# A minibinder against a DinB-like protein, swap by swap

The target is a DinB-like domain-containing protein from Chloroflexota, possibly represented here by a single domain. The binder is an 88-residue minibinder.

Target sequence: MNAAQFFDHWNVVWRDLMRAVALLRDEHLTFRPAANYPRTVGDILDHIADLEAGWIHYVVLRRLPDWPQPQITRPVTLEAHRARLNQVHKETMAYLAALPVEDFNRIVQVPGDGTPKLGWILWHVFEQQIHHRGELFLSLSLLGLEHPEIDRPS

Starting binder sequence: MSIILRPKGAKTKEEKKKIIENNLESLVEFGEEEPEINPVYPIYDENNEPVVRIELWDMPSGHKKKVLEKIAKELEKEFGKYFEISIE

The two are predicted to dock like this:
Amino acid sequence: MNAAQFFDHWNVVWRDLMRAVALLRDEHLTFRPAANYPRTVGDILDHIADLEAGWIHYVVLRRLPDWPQPQITRPVTLEAHRARLNQVHKETMAYLAALPVEDFNRIVQVPGDGTPKLGWILWHVFEQQIHHRGELFLSLSLLGLEHPEIDRPS
Amino acid sequence: MSIILRPKGAKTKEEKKKIIENNLESLVEFGEEEPEINPVYPIYDENNEPVVRIELWDMPSGHKKKVLEKIAKELEKEFGKYFEISIE
């Protein structure tokens, strides 16, 4: 069994995330869910991509020189956000397809931090995408838009 | 780990809440300029006293600590008059 087979449900989580993104428009990127919440819909989308890139492509794979740093200049179009999300995730899925599940017990050295198991890192990224997808679904509701149903298998 | 801001110079919960209310817009504006900050919000601490909590997006804990220390120093410059600032 490889990691992509183990995390087969990640395809459903990703599908529903991308369906939610498809319901947004460029003008929604500056929407803030609440007055005392300094982050926008665009910030949430950036973080979803940054989180996956940081844990997988920086910490695990060492393909990036550092943890992704949020920039003042941000993608200003929904299509730019969608393209980045899909590129980061495509690279992750390619890695998982080549990863045997026996490697989940491998210790990973996190720069300036502890030594978690690889399986924990993968599960952590998966959980965080579900968490932030929930924030995006709430934002869609607050904007008066629909969001995908999550009661169906893939 | 998060930053906690505790109102200074107030004795009652109502006075502490007023200090928070008077500074909340400025604290949110500060958070807008610090992209690692996720929420900035008033809560009650473990002693049921009004505080402001500033959290960060998920990141490795060693990196998070460095970012929190940087942010706490900047908060002290702008808000240290009104709040005691700590990382907890």

The site combines helices and loops of the target. Its helical part includes D43, I44, H47, L51, W55, H124, Q128 and H132. The loops contribute R32 and N36 to R39, along with W67, P70, V110 and D113. The binder approaches with two segments: residues 28 to 40 run from its first helix through a loop into its second strand, and residues 57 to 62 form a loop leading into its second helix.

All structures and outcomes here are computed predictions, not measurements. Each candidate carries one swap in the binder and is compared with the reference, the best design up to that point.

## G31A

G31A is predicted to be neutral. In the binder's first helix, G31 hydrogen-bonds through its backbone to target R39. Alanine keeps that bond and rests its methyl group on target P38, while binder V40 gains a backbone hydrogen bond to target N36. There seems to be room for the methyl but little reward for it, so the starting design remains the reference.

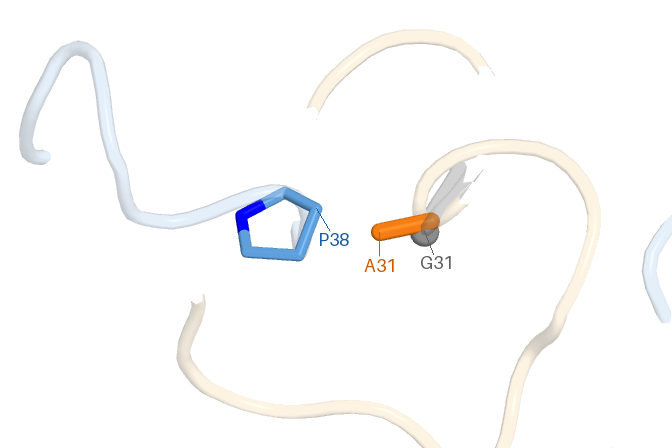
G31A beside target P38, with the old side chain in gray, the new one in orange and target residues in blue. Only one of the repeated predictions is pictured each time, with dashes for its possible hydrogen bonds; some don't hold up in repeat predictions, and the text doesn't count them.

## P35S

The P35S candidate comes out behind in the prediction. Binder P35, in the loop after the first helix, lies against target P70 and makes a backbone hydrogen bond to target R39. With serine, the model cannot place the binder reliably. Proline offers a nonpolar ring and restrains the backbone, and losing either could explain the result. P35 stays.

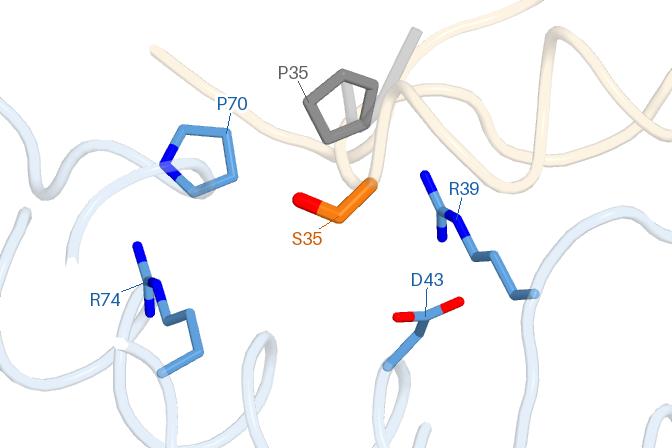
P35S with target R39, D43, P70 and R74.

## N38Q

With N38Q, the modelled interaction gets stronger. N38, on the binder's second strand, touches and hydrogen-bonds to target Y37. Glutamine preserves this and adds a hydrogen bond to target E135, while binder E32 settles against target R32. The extra methylene probably brings the amide within reach of the E135 carboxylate. This candidate becomes the reference.

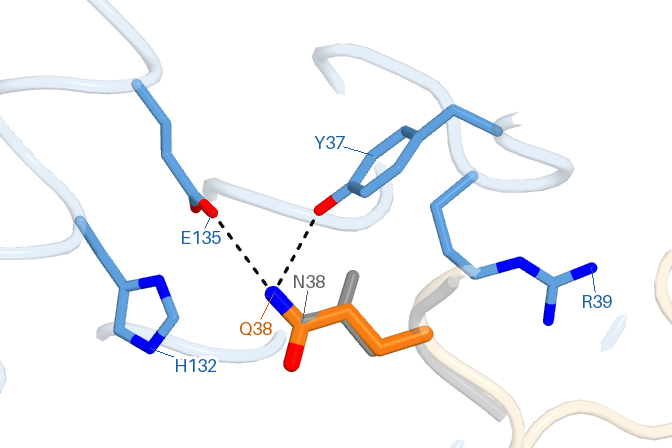
N38Q among target Y37, R39, H132 and E135.

## Q38D

Q38D is disfavored by the calculation. Aspartate still hydrogen-bonds to target Y37, but no longer lies against it, and the bond to target E135 gives way to a close approach of like charges. Binder E32 also loses its packing on target R32, though binder V28 gains contact with target P38. Repulsion from E135 is the likely cost, and Q38 is retained.

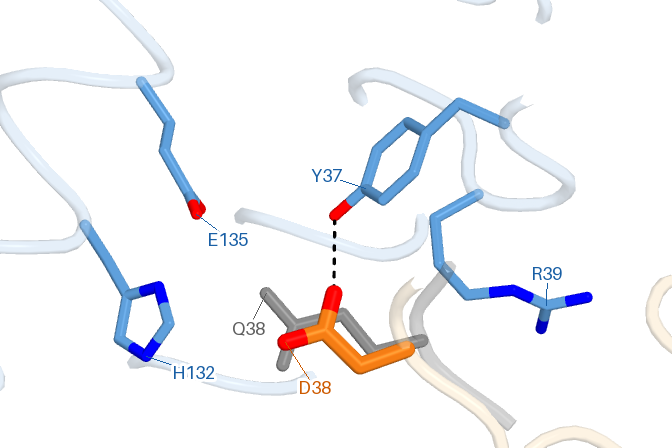
Q38D among target Y37, R39, H132 and E135.

## W57V

W57V is predicted to be strongly deleterious. From the binder's loop, W57 spreads its indole across target R39, D43, I44, H47 and H132. The valine candidate has no dependable docking arrangement. A short, branched side chain presumably cannot cover this broad surface, and the reference keeps its tryptophan.

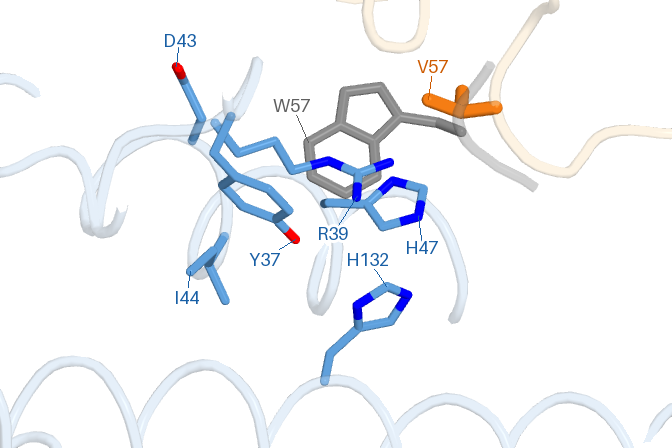
W57V with target Y37, R39, D43, I44, H47 and H132.

## P35Y

P35Y falls far behind in the prediction. In the reference, binder P35 nestles against target P70, Q71 and I72 and bonds through its backbone to target R39. Tyrosine only grazes P70, and the binder shifts. New contacts appear, including a salt bridge from binder E36 to target R74, but the binder's first helix loses contacts with target R32, N36 and R39.

Both a small and a large replacement fare worse, which suggests that proline's particular shape or rigidity matters. It remains in place.

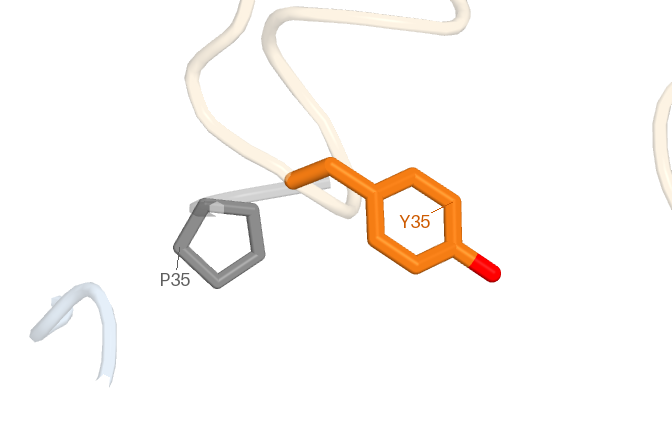
P35Y, with the old binder laid onto the new pose and no target residue near enough to be drawn.

## S61A

S61A leaves the modelled interaction essentially unchanged. At the start of the binder's second helix, S61 hydrogen-bonds to target D113 through both backbone and side chain. Alanine retains only the backbone bond, so the hydroxyl appears dispensable. With no advantage to the swap, the reference keeps serine.

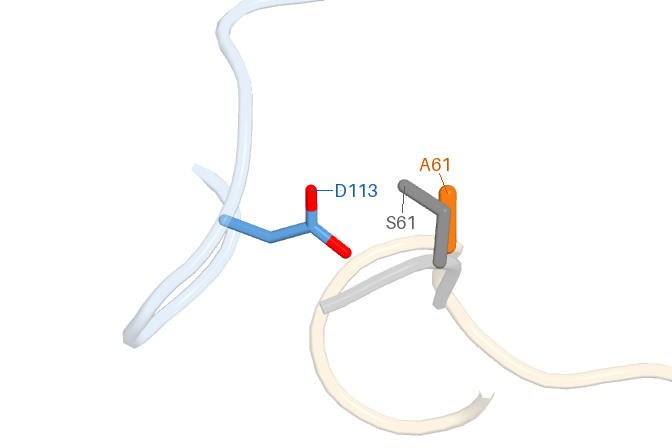
S61A next to target D113.

## D58F

The calculation strongly disfavors D58F. The binder's loop residue D58 fits against target L51, H124 and Q128 and hydrogen-bonds to target W55 and H124. Phenylalanine yields no trustworthy placement of the binder. Its ring is bulkier and cannot replace those hydrogen bonds, either of which may be responsible. The swap is dropped.

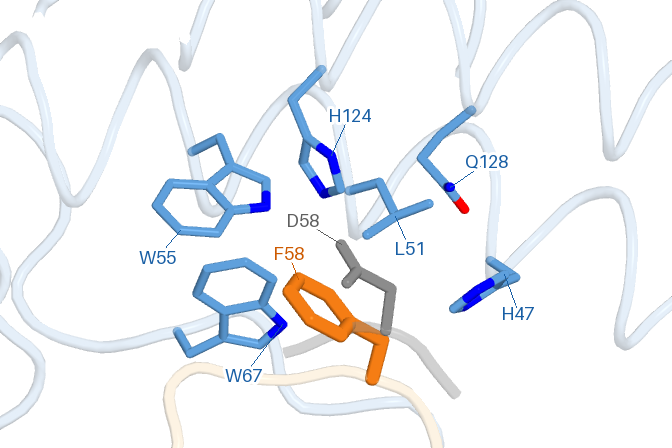
D58F surrounded by target H47, L51, W55, W67, H124 and Q128.

## D58H

With D58H, the modelled interaction gets much weaker. Histidine can form hydrogen bonds, yet this candidate also lacks a reliable docked structure, so polarity alone seems insufficient. Taken together, the two ring substitutions suggest that the space by target W55 and H124 suits a compact carboxylate, although they do not separate size from charge. Binder D58 is kept.

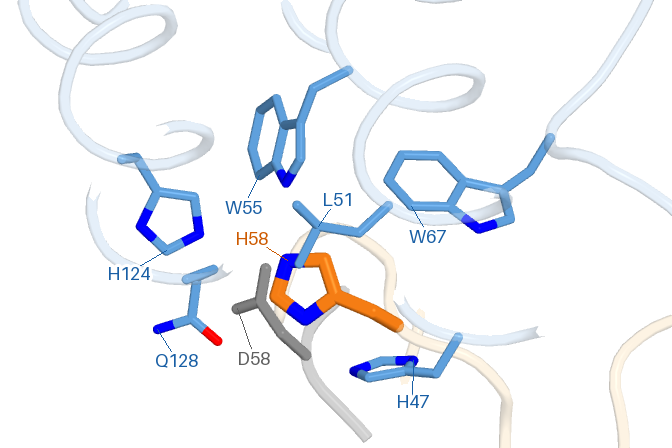
D58H surrounded by target H47, L51, W55, W67, H124 and Q128.

## E36L

E36L is predicted to be deleterious. Glutamate and leucine both rest on target P70 from this position in the binder's loop. The difference appears elsewhere, as binder W57 loses contact with target D43 and I44. That loosening may account for the result, but the contacts do not reveal how leucine causes it. E36 stays.

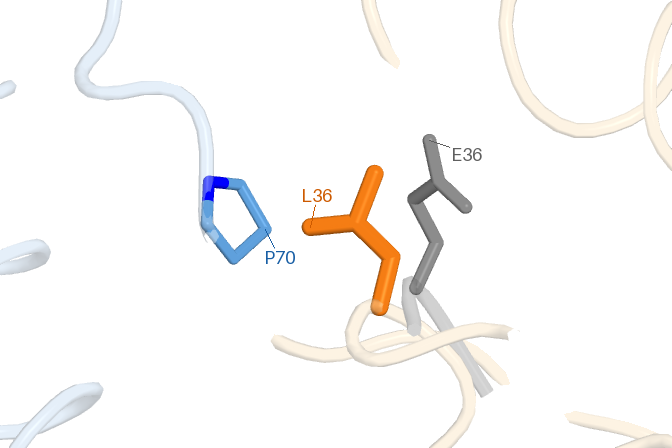
E36L against target P70.

## P39N

P39N comes out ahead in the prediction. On the binder's second strand, asparagine lies against target Y37 just as proline does. Binder V28 gains contact with target P38, but binder Q38 loses its packing and hydrogen bond with Y37, and binder V40 loses a backbone hydrogen bond with target N36.

These changes do not explain the gain. Proline often fits strands poorly, so its removal may help the binder's own backbone. The new reference carries N38Q/P39N.

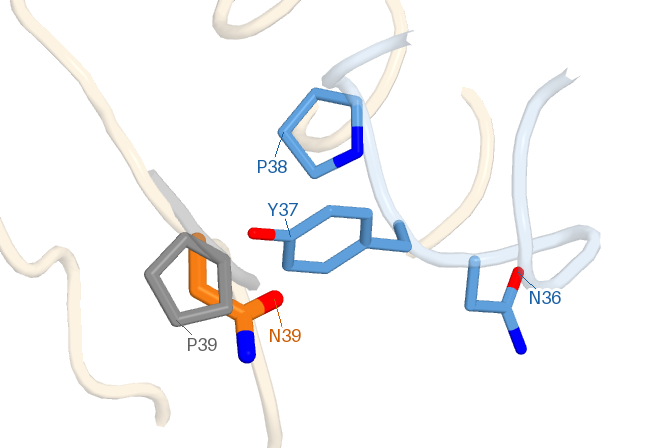
P39N alongside target N36, Y37 and P38.

## P60R

P60R is strongly disfavored by the calculation. Binder P60, just before the second helix, sits among target W55, W67, V110 and D113. Arginine loses V110, keeps the others and hydrogen-bonds to the backbone of target P111. Nearby, binder D58 gives up its contact with target L51 and its bond to W55, and bonds to target H132. Binder Q38 regains target Y37, while binder V28 loses target P38.

The long, charged side chain probably fits this largely nonpolar niche poorly and unsettles D58. Proline is retained.

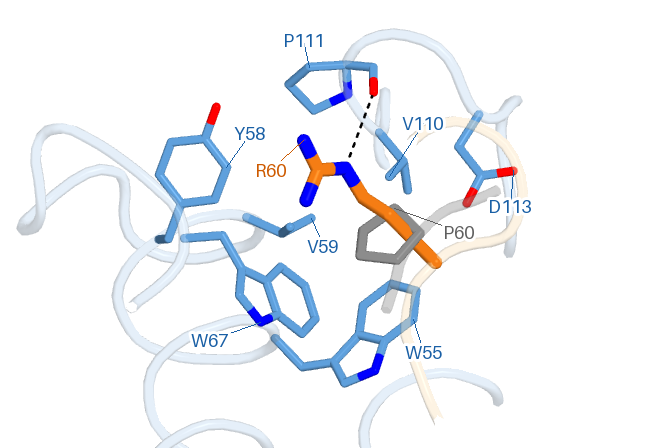
P60R with nearby target residues, including W55, W67, V110, P111 and D113.

## H63R

H63R is predicted to be beneficial. In the binder's second helix, H63 leans on target W67. Arginine maintains that contact and forms a salt bridge with target D66. Its length and positive charge appear well matched to an aromatic ring with an acid next door. The reference now carries N38Q/P39N/H63R.

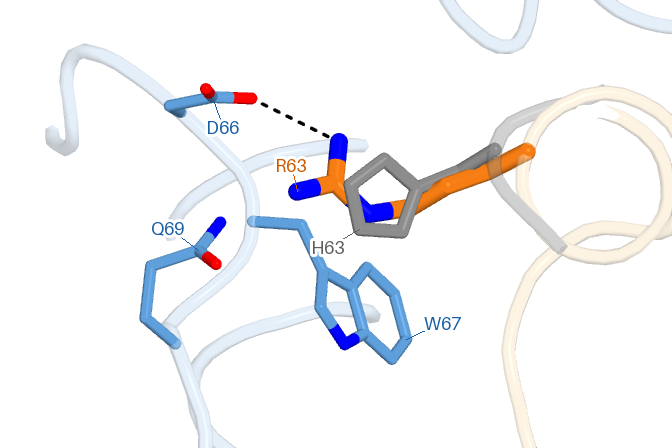
H63R near target D66, W67 and Q69.

## W57Y

W57Y makes the modelled interaction weaker. Tyrosine still meets target R39, H47 and H132, but misses target D43 and I44. Binder P35 and S61 gain hydrogen bonds to target R39 and D113 respectively, while P35 loses target I72 and binder Q38 loses its bond to target E135.

The penalty is smaller than valine's against an earlier reference, consistent with an aromatic ring filling part of the space that the larger indole covers. W57 remains.

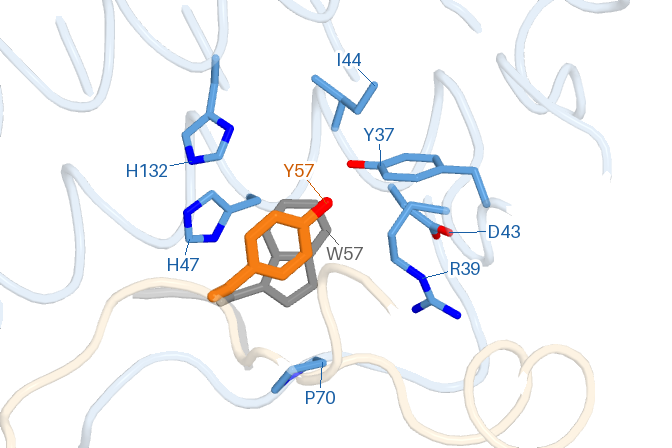
W57Y with target Y37, R39, D43, I44, H47, P70 and H132.

## P60R in the presence of R63

On the updated reference, P60R comes out far behind in the prediction. This time the model finds no dependable arrangement to replace the fit of binder P60 against target W55, W67, V110 and D113. Arginine's benefit at binder position 63 evidently depends on its surroundings there, and P60 is again kept.

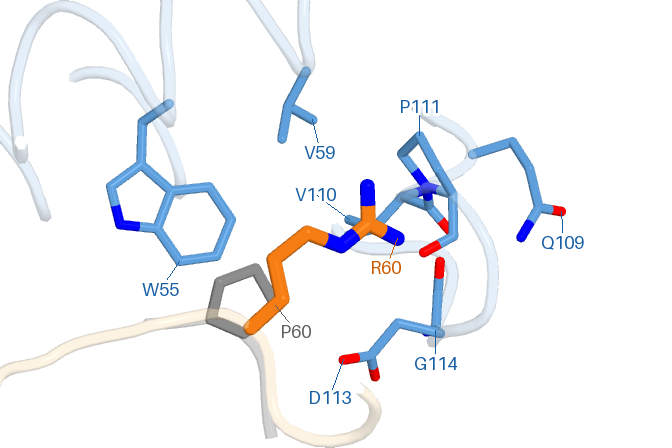
P60R laid onto the earlier design's pose, with target residues including W55, V110, P111 and D113.

## V28A

The calculation is indifferent to V28A. In the binder's first helix, V28 touches target N36 and P38, whereas alanine reaches only N36. The valine's contact with P38 therefore seems to contribute little. The reference is unchanged.

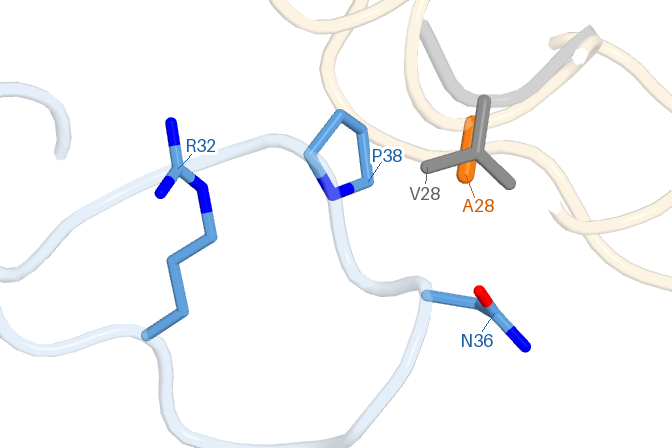
V28A near target R32, N36 and P38.

## E34Q

E34Q is predicted to be neutral. Glutamate and glutamine alike only brush target R39 from this position in the binder's loop. The charge forms no salt bridge here, which probably explains why removing it matters so little. E34 stays.

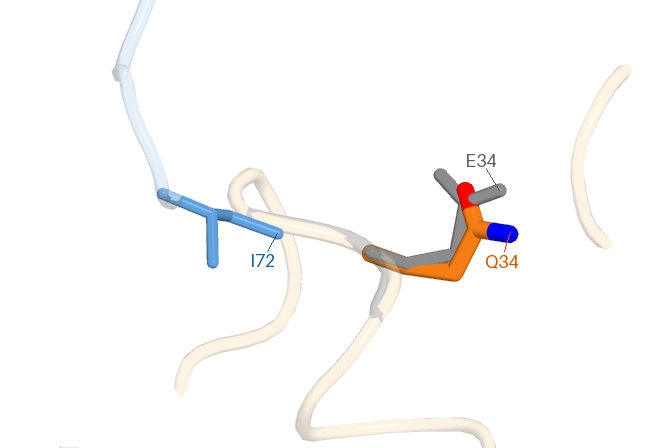
E34Q near target I72.

## The resulting design

The best design carries N38Q/P39N/H63R. It comes out far ahead of the starting binder in the prediction, and its interface is modelled with confidence.

Final binder sequence: MSIILRPKGAKTKEEKKKIIENNLESLVEFGEEEPEIQNVYPIYDENNEPVVRIELWDMPSGRKKKVLEKIAKELEKEFGKYFEISIE

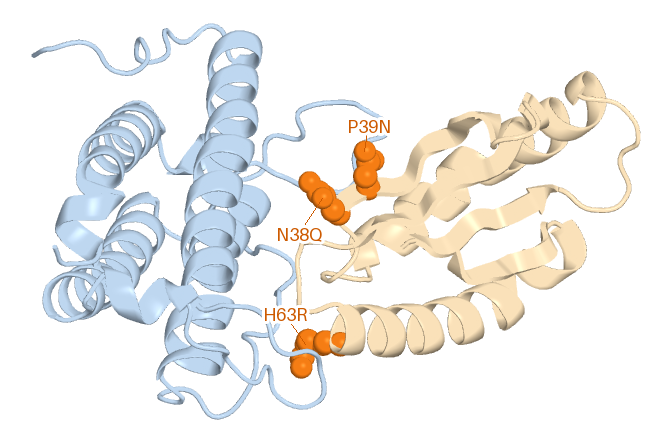
The final complex, with the target in pale blue, the binder in pale orange and the side chains that differ from the start as orange spheres.

## What this target wants from a binder

The predictions favor preserving the binder's loop from 57 to 60. Position 57 prefers tryptophan's broad ring against target R39, D43, I44, H47 and H132. Position 58 prefers a compact aspartate bonded to target W55 and H124, and position 60 a proline among target W55, W67 and V110. In the other segment, the calculation favors binder P35 against target P70 to I72, and glutamate over leucine at binder position 36.

Predicted gains come from around these anchors: glutamine at binder position 38 reaching target E135, arginine at 63 pairing with target D66 while lying on W67, and asparagine at 39, for reasons less clear. Binder positions 28, 31, 34 and 61 tolerate the modest swaps tested, and the backbone bonds at 31 and 61 persist with alanine.

The predictions argue against shrinking W57, putting bulky rings at 58, introducing arginine at 60, replacing P35 with serine or tyrosine, and placing an acid at binder position 38 beside target E135.